User: The surface this binder covers on mL53, a mussel protein of the large mitochondrial ribosomal subunit, mixes greasy helix faces with many basic side chains. Here are the two chains.
Target, mL53: MAGFSRAGYSRVINPMKKTLEAFHLRSMKSIKFTFDPYHPNVRSMRECLFLIKQARILKTNLNCATKVDVKSNRCDPEINIAFIDDHKVKFKTSELTTLDILQRLHEFSDEKDPKKNEKVVVMTKAKKRSK
Starting binder, 93 residues: MIVKSANGTEHEVSEEEHERFLKIMMEELEEALEFATDGEFGVPFFGYLIFKKDGKYYLDFEFFENEYTEPLTKEEVIEEIMERVKNLEPLPQ
What holds them together?

Model: Binder F63 packs on target L20 and L51, H11 and V13 meet Y38, and E28 and E17 form salt bridges with R43 and R74. Every pose and every verdict on binding here is computed, not measured. Each mutant is built on the best design so far, the baseline.

User: Take L49F, on strand 4 of the binder.

Model: L49 has no steady target contact. The mutant comes out ahead in the prediction and becomes the baseline. F49 packs on target F50 and L51, and the backbone of binder F63 gains an H-bond to Q54. The larger aromatic side chain probably reaches greasy neighbors that leucine misses.

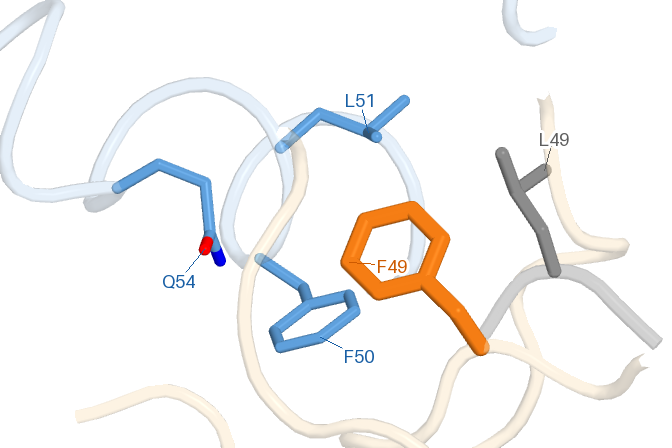
L49F, with the old side chain gray, the new one orange and target residues F50, L51 and Q54 blue. Dashes in these pictures mark polar contacts in a single prediction; the text follows the consensus of the predictions, so the two can differ.

User: Next, A32K/F35E, both on helix 1?

Model: A32 touches nothing steadily, while F35 packs on target F4 and Y9. Predicted binding is unchanged, so the baseline keeps A32 and F35. K32 forms a salt bridge with target E47 but sits near the like charge of R43, and E35 has no steady contact. Gains and losses may simply cancel.

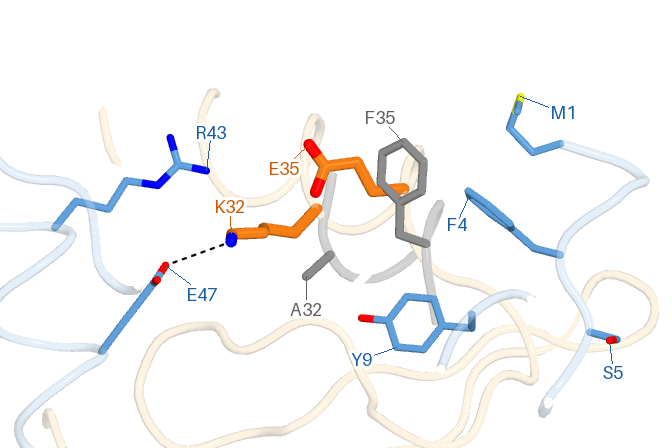
F35E and A32K, with target residues M1, F4, S5, Y9, R43 and E47.

User: And F35E/E40D? Position 40 is in a loop.

Model: F35 packs on F4 and Y9; E40 has a salt bridge with target K17 but lies near the like-charged E21. This mutant is favored by the calculation and becomes the baseline. D40 keeps K17 and adds a salt bridge with R11, while E35 only grazes R43. Nearby, P44 gains packing on E47 and F50, though E28 loses its salt bridge with R43. An acid at 40 suits this basic patch, but the pair doesn't show which substitution helps.

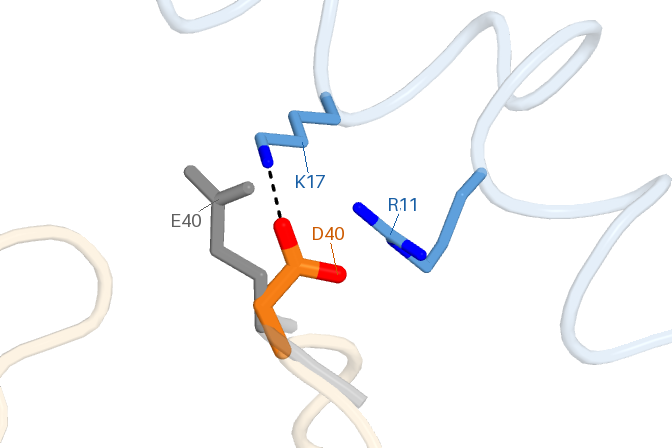
E40D, with target residues R11 and K17.

User: What about E31N/F41Y?

Model: E31, on helix 1, has a salt bridge with target R43, and F41, in a loop, packs on N14. Predicted binding is sharply reduced; the baseline stays. N31 makes no steady contact and Y41 packs on K17. E28 picks up R43, but P44 loses E47 and F50, and the T9 side chain loses its H-bond to the backbone of V70. Neutral asparagine cannot replace the salt bridge, which may be part of the cost.

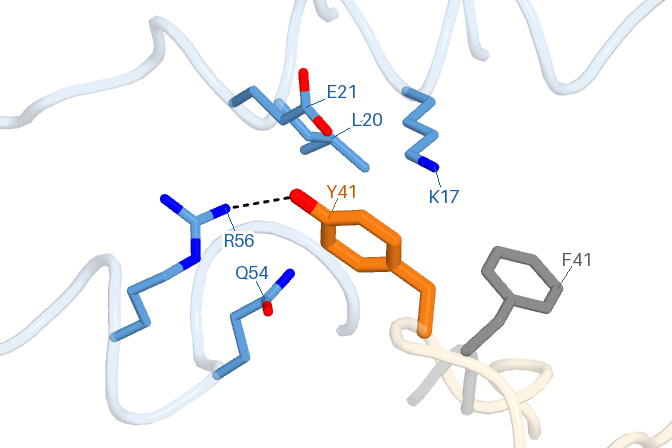
F41Y, with the old binder laid onto the new pose and target residues K17, L20, E21, Q54 and R56.

User: Then V3G/D40Q?

Model: V3, on strand 1, grazes target Y38; D40 has salt bridges with R11 and K17. The mutant comes out far behind in the prediction and is dropped. The pose shifts: G3 touches nothing steadily, Q40 only grazes V12, and N7 and T9 lose V70. Glutamine has no charge to offer the basic residues, a likely contributor.

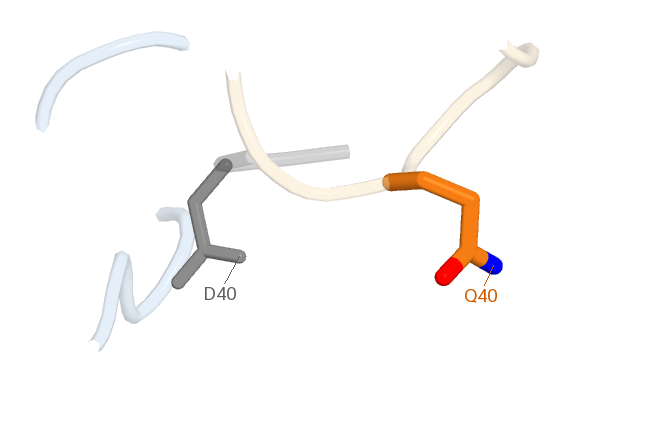
D40Q, with the old binder laid onto the new pose; no target residue is close enough to be drawn.

User: Try M25F/F61M.

Model: M25, on helix 1, brushes target R46, and the backbone of F61, in a loop, has an H-bond to Q54. The pair is expected to be a stronger binder and becomes the baseline. F25 now packs on R46, while M61 has no steady contact. P44 trades E47 for M16, and the F46 backbone gains an H-bond to E47. An aromatic ring can pack well against arginine, which may explain the gain.

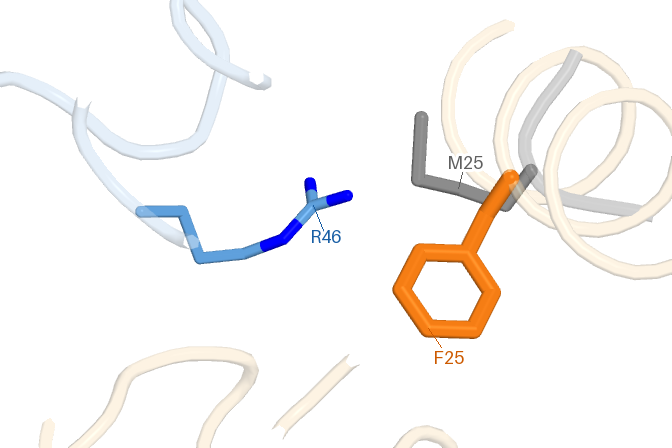
M25F, with target residue R46.

User: D40L/F46A/G47D changes three loop residues. What do they touch?

Model: D40 has a salt bridge with target K17, F46 packs on R46 and F50, and G47 grazes E47 and F50. The triple mutant is strongly disfavored by the calculation, so the baseline stands. L40 packs on R6 without a salt bridge, A46 merely grazes its old neighbors, and D47 packs on F50. Lost charge and lost aromatic bulk are both plausible causes, but they can't be separated here.

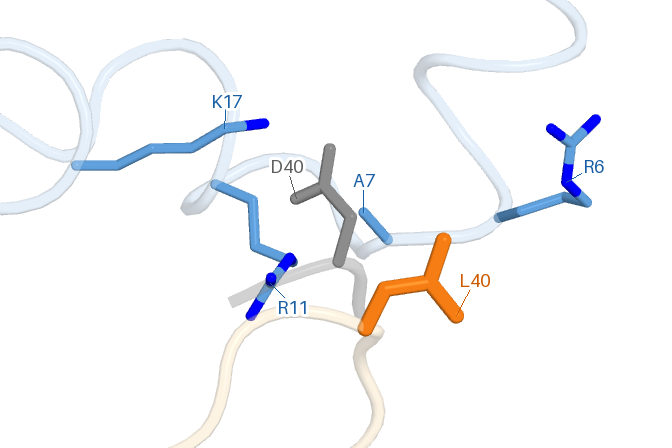
D40L, with target residues R6, A7, R11 and K17.

User: And E35L/F45M?

Model: E35 has no steady contact in this baseline, and F45, on strand 3, packs on target R43. The mutant is expected to be a much weaker binder and isn't kept. L35 still finds nothing, and M45 only grazes R43. P44 loses M16, and the F46 backbone loses E47. Losing the ring at 45 may matter.

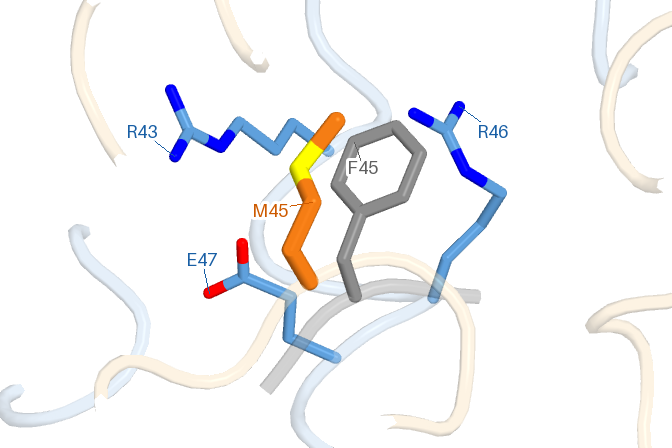
F45M, with target residues R43, R46 and E47.

User: How does F25Q/V43P fare?

Model: F25 packs on target R46; V43, on strand 3, has no steady contact. Predicted binding drops steeply, and the baseline is unchanged. The pose shifts, leaving Q25 grazing R43 and P43 grazing I13. E28 swaps R46 for R43, but E31 loses R43 and D40 loses K17. Glutamine lacks the aromatic ring that packed on R46, probably one part of the loss.

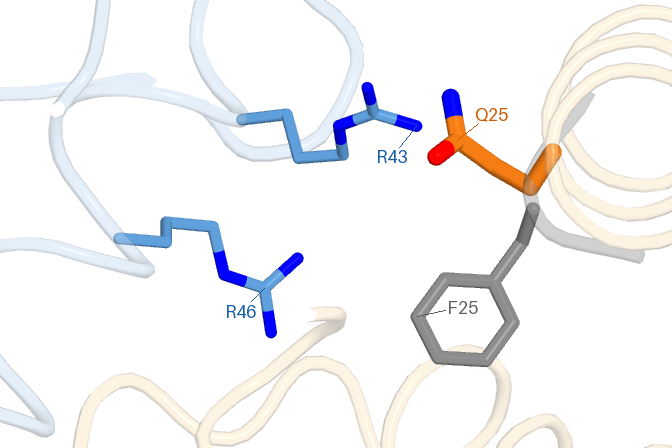
F25Q, with target residues R43 and R46.

User: Now D60A/E62S/F63E, around strand 5 and the loop after it.

Model: D60 has no steady contact and E62 grazes target Q54. F63 packs on L20 and Q54, with a backbone H-bond to Q54. The mutant comes out ahead and becomes the baseline. E63 forms a salt bridge with R56, and its backbone bonds to both R6 and Q54. A60 touches nothing steadily; S62 still grazes Q54. Elsewhere, D38 packs on F4 and pairs backbone to backbone with A7, and the D40 backbone reaches R6. The new opposite-charge pair at 63 is the likeliest help, though three substitutions came together.

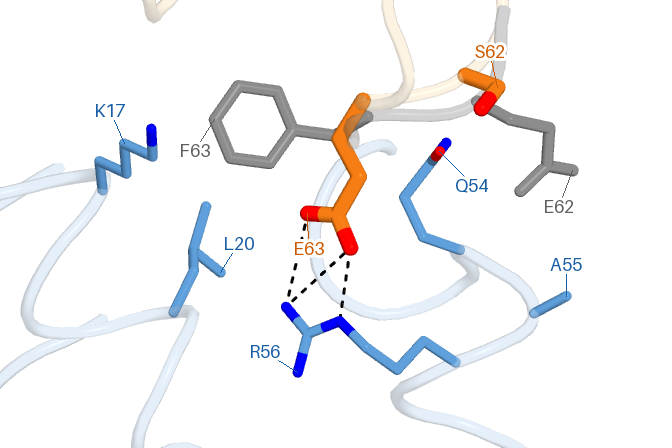
F63E and E62S, with target residues K17, L20, Q54, A55 and R56.

User: F25M/E35L, both on helix 1?

Model: F25 packs on target R46, and E35 grazes R43. This mutant falls far behind in the prediction; the baseline holds. In a shifted pose, M25 only grazes R46, L35 grazes S5 and Y9, E28 loses its salt bridge with R46, and D38 loses F4 and A7. Methionine lacks the ring, and leucine the charge; either could contribute.

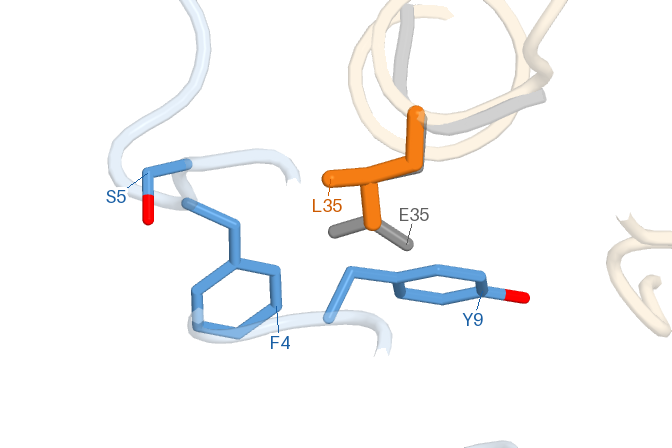
E35L, with the old binder laid onto the new pose and target residues F4, S5 and Y9.

User: E35L/F45M/T69S?

Model: E35 grazes target R43, F45 packs on R43 with a backbone H-bond to E47, and T69, in a loop, has no steady contact. Predicted binding is greatly reduced, so nothing carries forward. L35 packs on G8, but M45 loses all steady contact and S69 gains none. D38 again loses F4 and A7. The missing ring at 45 is a plausible factor.

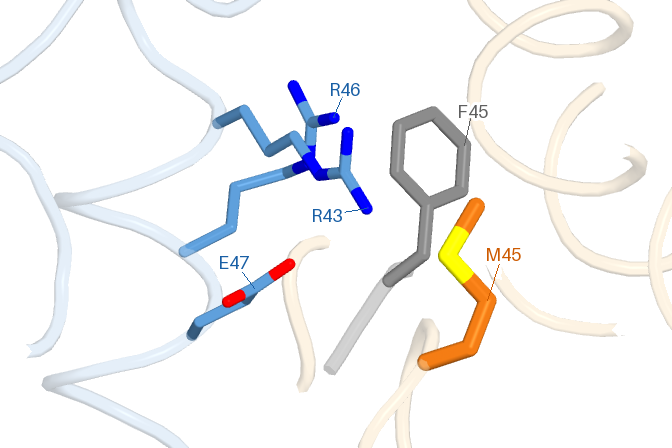
F45M, with target residues R43, R46 and E47.

User: I24V/E35L?

Model: I24, on helix 1, has no steady contact, and E35 grazes target R43. The calculation strongly disfavors the pair, and the baseline remains. V24 touches nothing steadily and L35 grazes Y9. The pose shifts, costing E28 its salt bridge with R46 and D38 its contacts with F4 and A7. The contacts don't show which substitution drives this.

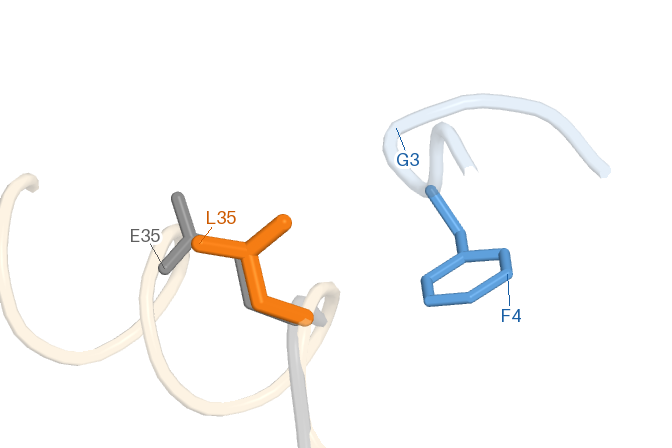
E35L, with the old binder laid onto the new pose and target residues G3 and F4.

User: What if the partner is M26R, giving M26R/E35L?

Model: M26 has no steady contact, and E35 grazes target R43. This too is expected to be a far weaker binder and is set aside. R26 touches nothing steadily, yet L35 packs on I13, M16, K17 and L51. The pose shifts, and D38 and the D40 backbone lose their bonds to A7 and R6. Extra greasy contact evidently doesn't make up for the rest.

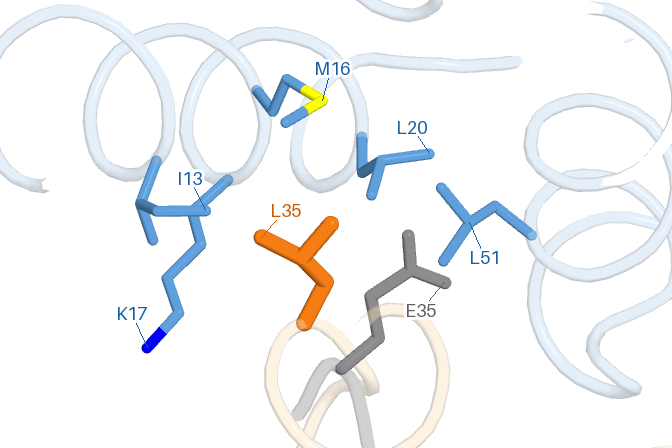
E35L, with the old binder laid onto the new pose and target residues I13, M16, K17, L20 and L51.

User: H18Y/F41P/F51I?

Model: H18, on helix 1, packs on and H-bonds to target Y38. F41 packs on N14, M16, K17 and L20, and F51, on strand 4, on F4 and R6. The mutant comes out behind, and the baseline stays. Y18 keeps the packing but not the H-bond, P41 keeps only K17, and I51 has no steady contact. Losing two aromatic rings probably hurts.

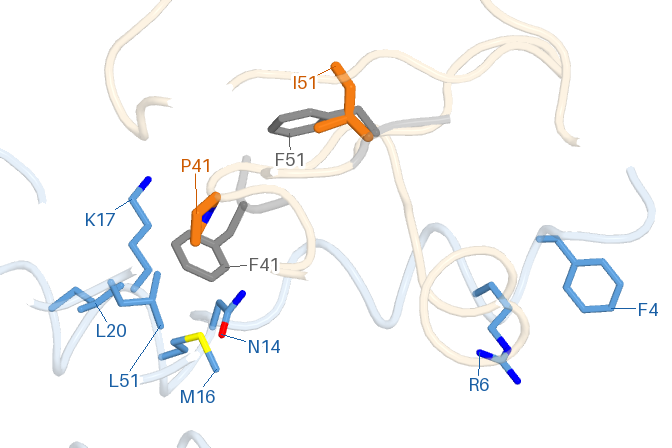
F41P and F51I, with target residues F4, R6, N14, M16, K17, L20 and L51.

User: E27K/F45M?

Model: E27, on helix 1, has no steady contact; F45 packs on target R43, with a backbone H-bond to E47. Predicted binding is reduced, and the pair is dropped. K27 touches nothing steadily, and M45 merely grazes R43. D40 packs on S5, but its backbone loses R6, and D38 loses A7. Methionine's lack of a ring fits the weaker hold on R43.

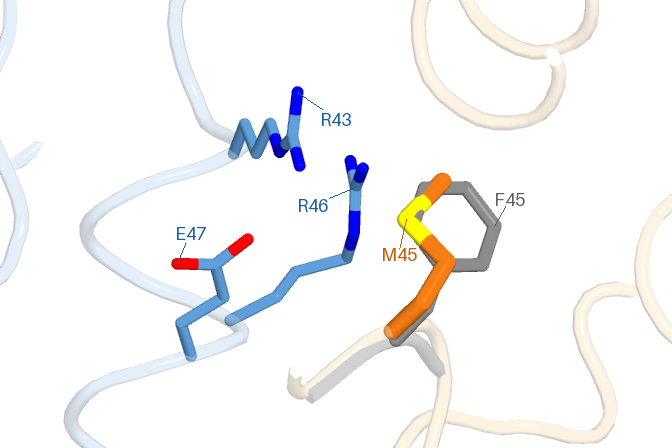
F45M, with target residues R43, R46 and E47.

User: And E35L/F45M once more, on the current baseline?

Model: E35 grazes target R43, and F45 packs on R43 with its backbone bonded to E47. The mutant lands far behind in the prediction, leaving the baseline as it was. L35 packs on Y9 while M45 only grazes R43 and E47. E28 loses R46, and D38 loses F4 and A7. One new greasy contact seems a poor trade for these.

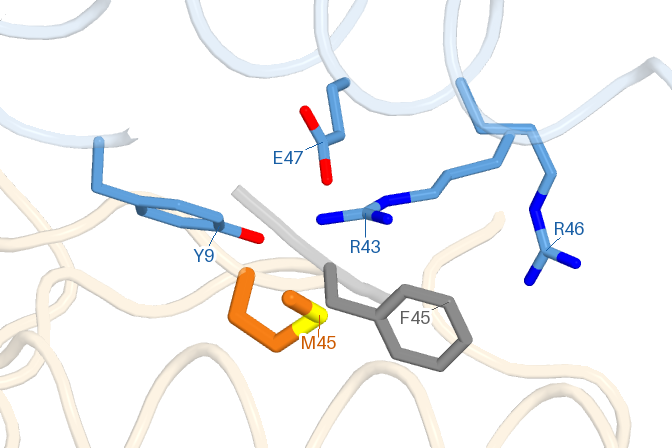
F45M, with target residues Y9, R43, R46 and E47.

User: Which design is best overall?

Model: The D60A/E62S/F63E mutant, which also carries L49F, F35E, E40D, M25F and F61M. It comes out far ahead of the starting design in the prediction.
Best design: MIVKSANGTEHEVSEEEHERFLKIFMEELEEALEEATDGDFGVPFFGYFIFKKDGKYYLAMSEFENEYTEPLTKEEVIEEIMERVKNLEPLPQ

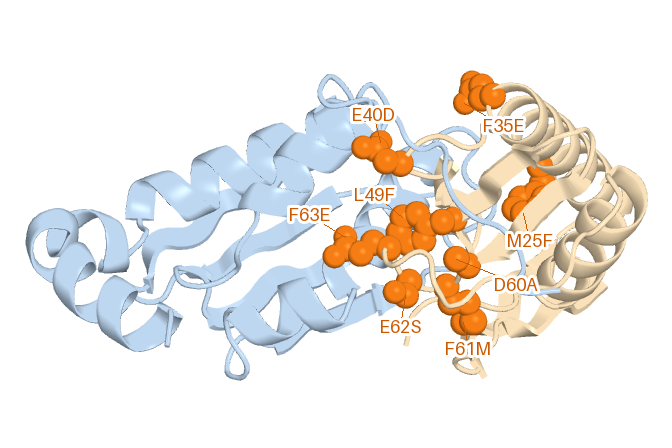
The whole final complex, target pale blue and binder pale orange, with side chains that differ from the start as orange spheres.

User: So what does this target want from a binder?

Model: The predictions favor acids facing its basic residues: D40 at K17, E28 at R46, E31 at R43, E63 at R56 and E17 at R74. Replacing D40 with glutamine or leucine, or E31 with asparagine, appears only in mutants that fall far behind, always alongside other substitutions.

They also favor aromatic rings at set places: F25 on R46, F45 on R43, F49 on F50 and L51, F41 on M16 and L20, and F51 on F4 and R6. Methionine at 45 comes out behind in every pairing, and at 25 both glutamine and methionine sit in losing mutants.

Avoid leucine at 35. It trails badly with every partner, though it is never tested alone; glutamate there is tolerated even with little contact of its own. Keep the loop at D38 and D40 seated against F4, R6 and A7, since the later losing mutants all give up some of those contacts. At the other edge, N7, T9, H11 and H18 hold V70 and Y38; of these only H18 is varied, in a losing triple, so their importance is inferred from contacts.